# Shaping a nanobody against methylmalonyl-CoA epimerase

Target, methylmalonyl-CoA epimerase from Chloroflexota: MLSGNAPCTVRHLDHVCIAVKDIEETIAFYKKVFDITADPVEDISDQGVKGCLMTVGTSRIELIEPTDPNGGIARFIERKGEGLHHVALQVENIQEKLNALASEGVELIDKEAREGLSGTIAFLHPRATRGVLIELVEKQ

Starting nanobody, numbered sequentially: QLQLVESGGGLVQAGGSMRLSCAASRNIIDYVLGWHRQAPGKQRELVAKIEGGRPDYADSVKGRFTISRDNTKNTVYLQMNSLKVEDTAVYYCAAYGEFYPGLYWGQGTQVTVSS

Structure prediction before any mutation:
């Protein structure tokens, strides 16, 4: 157990991400049922998905649809179905936080932050987080 | 972030063999690795992929190509045998996140099969 300060303090819950087969149908459902409006869908080719963000209060819902059948999101849906994919926690100084987590033995998928739809992001490995895919995000 | 660098391409006569290598800049154990190719005027197509130790091949290369990986060297290989002129293409190494967003490509290496 860490003593002293936590290696990765969190500002707030940034978003939950939902993997879906059809992002446009899902956007329409959220608008019709909840009156939630989505930002424009973006093609994120370096991640093999297209996605959008929907603001809900001070947090967001992210939708992703696979565009590459060989990619990880397509595999997720094939194996686990549509549904919750990850939870994102907003941090400041994301690369400093990743370095601190690594030095404390927390397993990372991304040792270096990268650009994503929601900001500058990095994933922790689910083995370190009791099976939940956790994303850290730093907003611009 | 993850960088992929292909090597081993070049000119080879039909019926010959060639081995492509793809070196990754960091650990590849949590990735599905693959080779794609793009012939002139055609779309990029998957040639082979490997998840863990399980390979999968396009029909056009089954029995002639073998994909393998060495996680300790962060390298994926494509052994190409019985090459045909129609195998001429730029071959790209690819890495896919296992269940995560992420798709990384190498710069490509030219393979030219002469008759």

All structures and binding outcomes here are computed, and none has been measured.

## CDR3 and its neighbours

Problem: What does Lys49Tyr/Leu103Tyr do to the starting nanobody, our incumbent?

Solution: Predicted affinity falls. In the incumbent, Lys49 of CDR2 hydrogen-bonds to target Asn70, while Leu103 of CDR3 pairs backbones with target Asp46 and rests against Gln47. The mutant cannot be placed reliably, so crowding by the rings is only a guess.

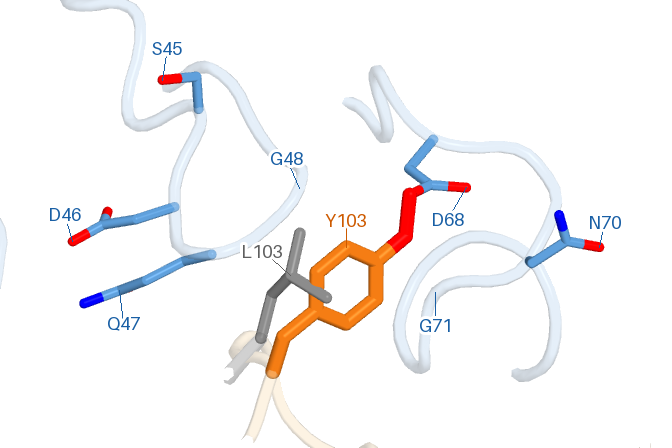
Leu103Tyr, with the old side chain gray, the new one orange, and target residues including Asp46 and Gln47 blue. Only one of the repeated predictions is pictured each time, with dashes for its possible hydrogen bonds; a bond that most other predictions lack is treated as absent in the text.

Problem: How does Val32Gln/Tyr96Ala fare?

Solution: It scores below the incumbent. Binder Val32 lies against target Arg75, and binder Tyr96 covers the target's Asn70–Gly71 loop. No dependable pose emerges. Adding polarity at one site and removing a ring at the other may both cost packing.

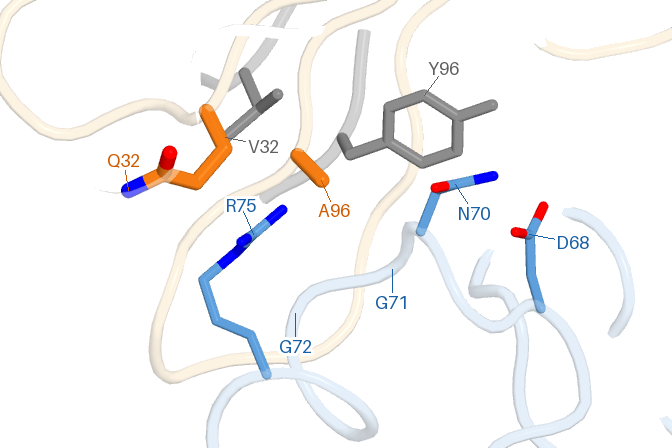
Val32Gln/Tyr96Ala beside target Asn70, Gly71 and Arg75.

Problem: What follows from Phe99Trp/Leu103Asn, both in CDR3?

Solution: Predicted affinity is about level, and the incumbent stays. Trp99 keeps the contacts with target Arg75, Phe76 and Arg79 and also reaches Lys80. Asn103 retains the backbone bond to target Asp46 but trades packing against Gln47 for a hydrogen bond to Asp68. Binder Gly97 loses its bond to target Gly72, so gains and losses may cancel.

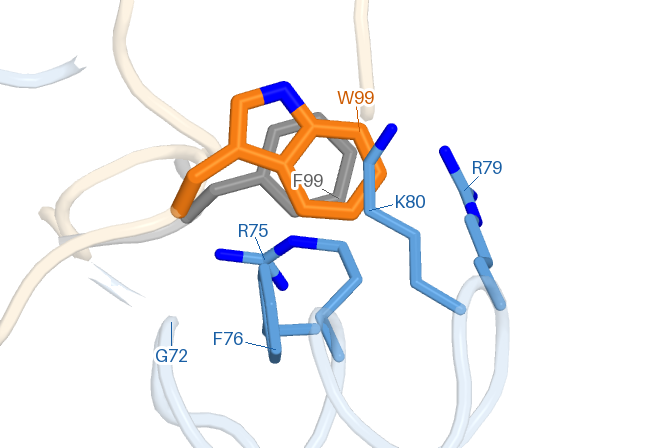
Phe99Trp with target Arg75, Phe76, Arg79 and Lys80.

Problem: Does Tyr104Val, at the end of CDR3, make a difference?

Solution: The mutant is a poorer predicted binder. Tyr104 only grazes target Asp110 and Arg114, yet valine leaves the complex without a trustworthy pose. Such faint contacts do not explain the loss.

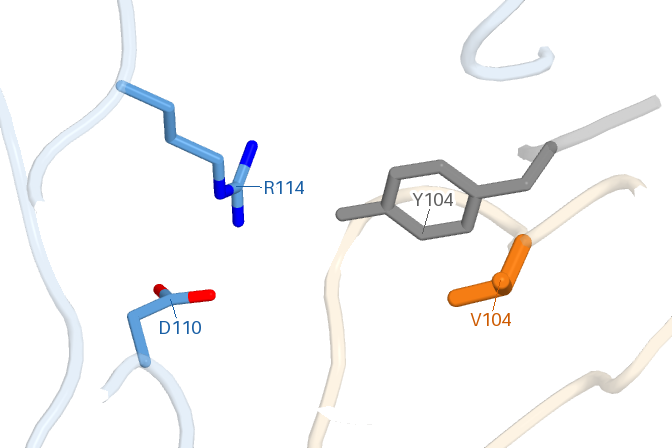
Tyr104Val near target Asp110 and Arg114.

## Around the target's Arg75 helix

Problem: What happens with Asp30Glu/Gly97Thr?

Solution: Predicted affinity rises, and this mutant becomes the incumbent. In CDR1, Asp30 sits near the like charge of target Glu107, whereas the longer Glu30 hydrogen-bonds to target His125 and forms a salt bridge with Arg127. Thr97 gives up glycine's backbone bond to target Gly72.

CDR3 also rearranges. Binder Phe99 leaves target Arg75, Phe76 and Arg79, while binder Glu98 takes up packing against Phe76 and a salt bridge with Arg79. Binder Tyr96 now meets target Arg75. Better charge pairing plausibly helps, but neither mutation can be credited alone.

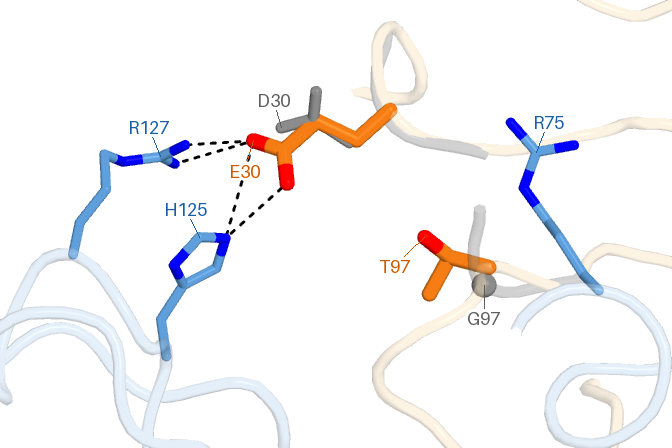
Asp30Glu/Gly97Thr with target Arg75, His125 and Arg127, the old binder overlaid on the new pose.

Problem: Where does Glu51Ala/Tyr100Ile stand against this incumbent?

Solution: It scores about the same and is not kept. Ala51 loses the salt bridge to target Arg75. Ile100 makes only glancing contacts, where tyrosine hydrogen-bonds to target Arg114 and presses against it and Phe123. The contacts leave unexplained why these losses cost so little.

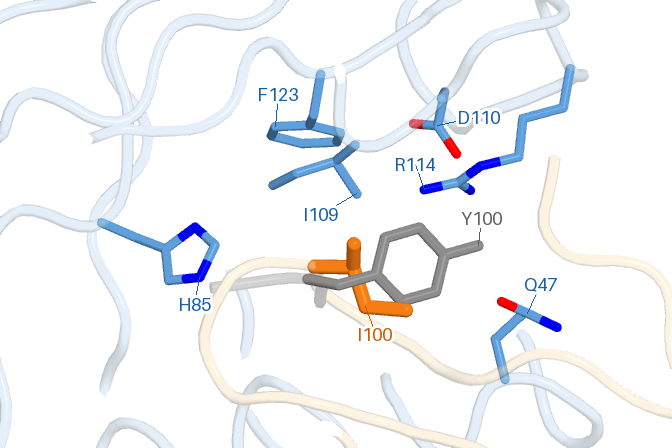
Tyr100Ile among target Ile109, Arg114 and Phe123.

Problem: What comes of Tyr96Trp alone?

Solution: The mutant is a better predicted binder and takes over as incumbent. Like tyrosine, Trp96 covers target Asn70 and Gly71, although the Arg75 contact drops away here. Glycine leaves the backbone accessible, so a broader ring may fit this loop better, but no new contact confirms that.

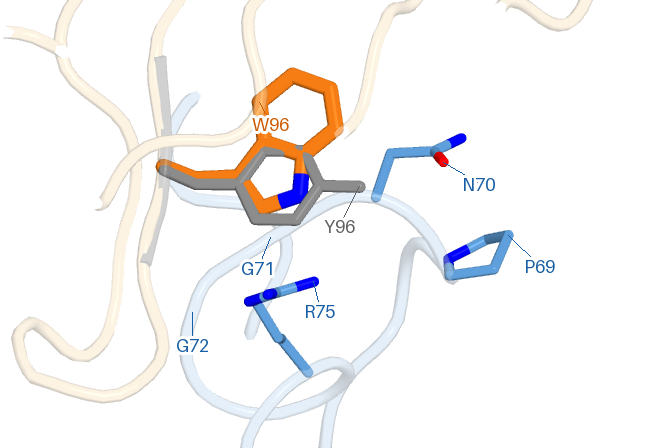
Tyr96Trp beside target Asn70, Gly71 and Arg75.

Problem: With Trp96 in place, what does Glu51Ser/Leu103Asn do?

Solution: Predicted affinity falls steeply. The incumbent's Glu51 pairs with target Arg75, and its Leu103 nestles against target Gln47 and Gly71. The mutant has no reliable pose. Since Ala51 and Asn103 are each tolerated in earlier mutants, the cause may be the combination, serine itself, or a greater need for leucine in the rearranged CDR3.

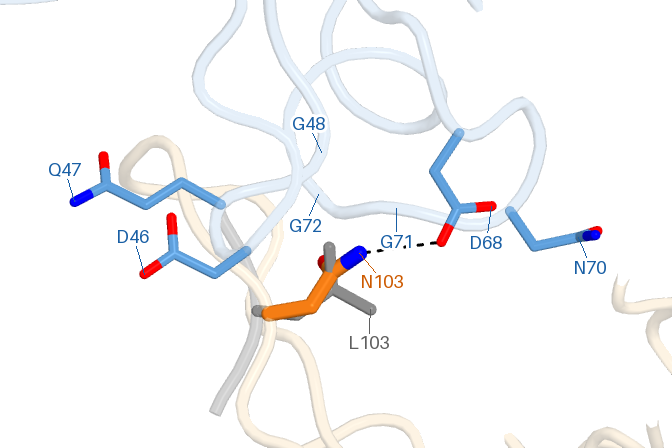
Leu103Asn with target Asp46, Gln47 and Gly71.

## The middle of CDR3 and its surroundings

Problem: How does the interface respond to Pro101Tyr?

Solution: This mutant scores far below the incumbent. Pro101 tucks against target Ile73, His85 and Phe123 and shares a backbone hydrogen bond with Ile73. Tyrosine yields no convincing complex. Proline probably both shapes the loop and fits a space unsuited to a large aromatic group.

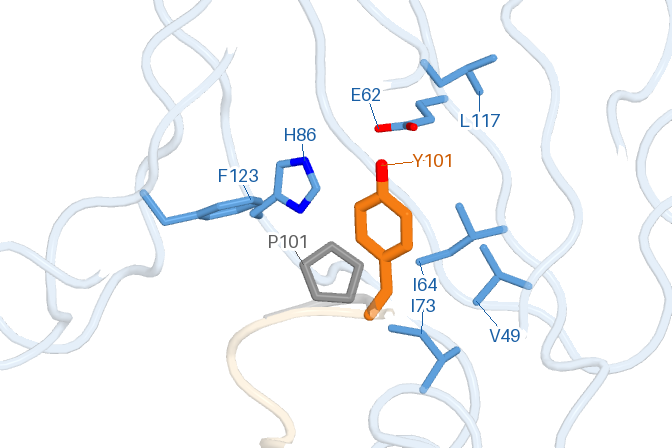
Pro101Tyr among target Val49, Ile64, Ile73 and Phe123.

Problem: What should we expect from Glu30Tyr/Glu98Asp?

Solution: It is a much poorer predicted binder. In the incumbent, Glu30 pairs with target Arg127, and Glu98 with target Arg75 and Arg79. Tyrosine removes one charge and aspartate shortens the reach of the other. Either could matter, and the mutant's placement is too uncertain to tell.

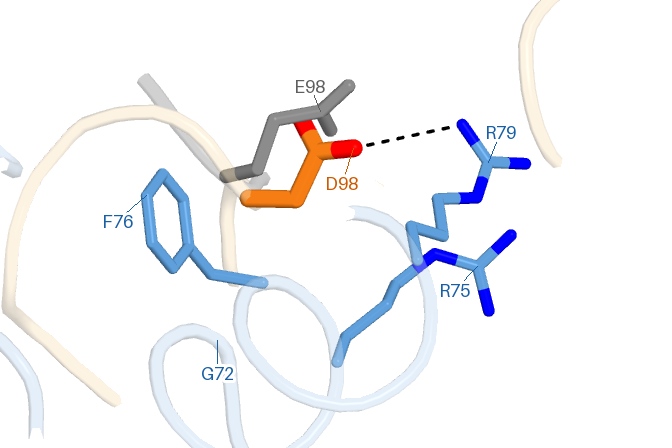
Glu98Asp beside target Arg75, Phe76 and Arg79.

Problem: And what of two histidines, Trp96His/Thr97His?

Solution: Predicted affinity falls sharply. Trp96 lies over target Asn70 and Gly71, while Thr97 merely brushes target Gly72 and Arg75. No credible pose results. The smaller ring at 96 may cover too little, or the added bulk at 97 may disturb the loop.

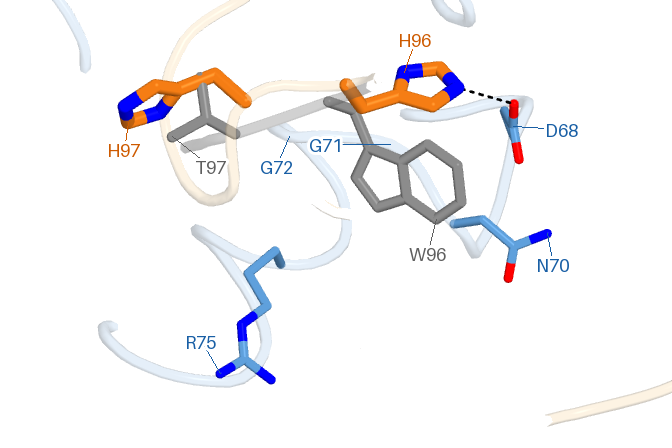
Trp96His/Thr97His with target Asn70, Gly71, Gly72 and Arg75.

Problem: How does Glu98Met compare?

Solution: It scores below the incumbent. Met98 preserves packing against target Arg75, Phe76 and Arg79 and the backbone bond to His85, and adds Lys80. However, glutamate's salt bridges to both arginines vanish. Binder Glu51 picks up target Arg79, apparently without compensating, which suggests that charge at 98 matters beyond packing.

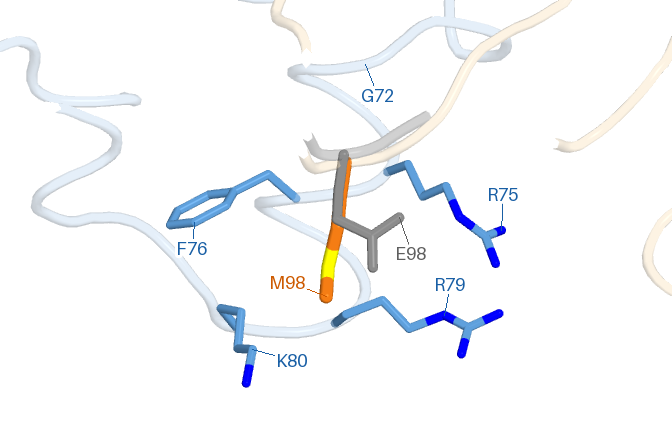
Glu98Met against target Arg75, Phe76, Arg79 and Lys80.

## The flanks of the interface

Problem: What is the effect of Glu51Asp/Tyr104Asn?

Solution: Predicted affinity hardly moves, so the incumbent remains. The shorter Asp51 still forms a salt bridge with target Arg75. Asn104 loses tyrosine's hydrogen bond to target Asp110, but binder Gln1 and Tyr100 gain bonds to that residue, perhaps making up the difference.

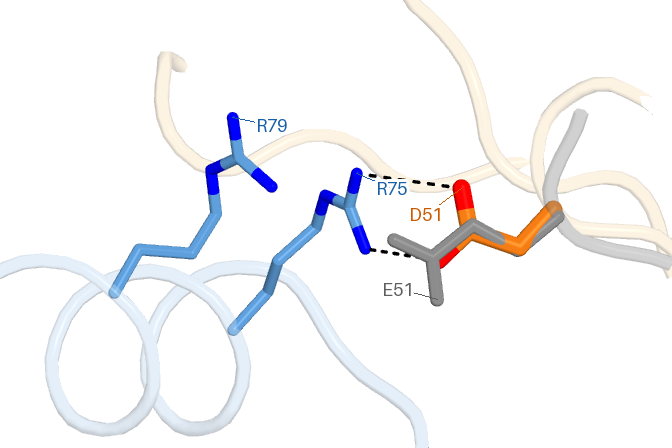
Glu51Asp near target Arg75 and Arg79.

Problem: Which way does Thr97Asp/Tyr104Ala go?

Solution: The mutant is a far poorer predicted binder. Thr97 makes only light contact with target Gly72 and Arg75, and Tyr104 hydrogen-bonds to target Asp110. Alanine cannot make that side-chain bond, and Asp97 might repel binder Glu98, but without a dependable pose both explanations are tentative.

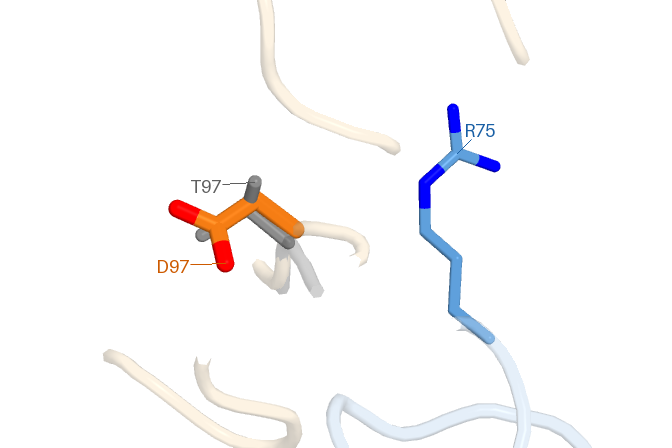
Thr97Asp near target Arg75, with the mutant overlaid on the earlier design's pose.

Problem: What does Arg26Gln/Glu51Asp bring?

Solution: It scores above the incumbent and replaces it. Arg26 in CDR1 hydrogen-bonds to the backbones of target Leu108 and Ile109, and Gln26 keeps only the Ile109 bond. Asp51 retains the salt bridge to target Arg75 but loses the packing. These contacts do not explain the gain. Asp51 also appears in a mutant that scores level, which hints at Gln26, though neither mutation is tested alone.

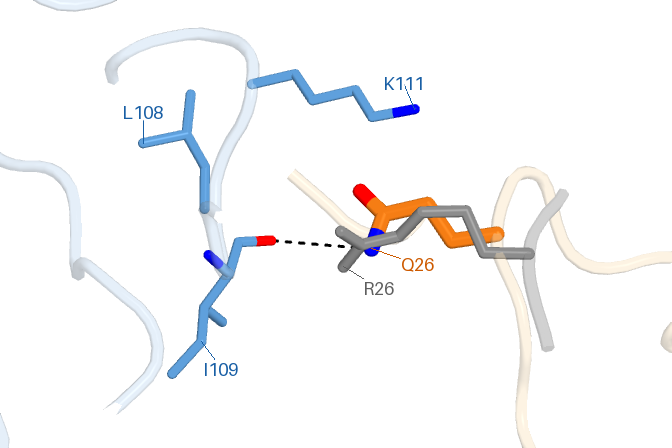
Arg26Gln beside target Leu108, Ile109 and Lys111.

## The whole interface

The best design carries Arg26Gln/Asp30Glu/Glu51Asp/Tyr96Trp/Gly97Thr and is a far better predicted binder than the start, with a confidently modelled interface.

Its sequence: QLQLVESGGGLVQAGGSMRLSCAASQNIIEYVLGWHRQAPGKQRELVAKIDGGRPDYADSVKGRFTISRDNTKNTVYLQMNSLKVEDTAVYYCAAWTEFYPGLYWGQGTQVTVSS

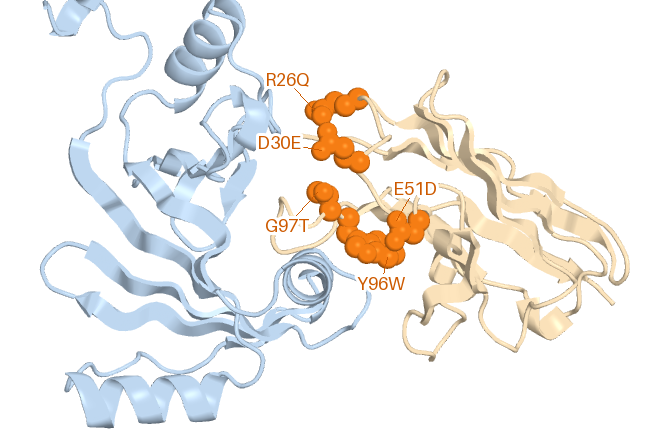
The final complex, with the target pale blue, the binder pale orange and side chains that differ from the start as orange spheres.

The predictions favor acidic binder residues facing the target's arginines: Glu98 at Arg75 and Arg79, Glu30 at Arg127, and Asp51 at Arg75. The case is clearest for Glu98, while the charge at 51 can be dispensable.

They also favor a broad aromatic ring at binder position 96, over target Asn70 and Gly71, and proline at 101, against target Ile73, His85 and Phe123. Binder Gln26, Thr97, Leu103 and Tyr104 are sensible to keep, although their individual roles are less clear.

The single mutations to avoid, by these predictions, are tyrosine at 101, methionine at 98 and, at least in the starting design, valine at 104. Smaller side chains at 96 also deserve caution, though they appear only alongside other mutations.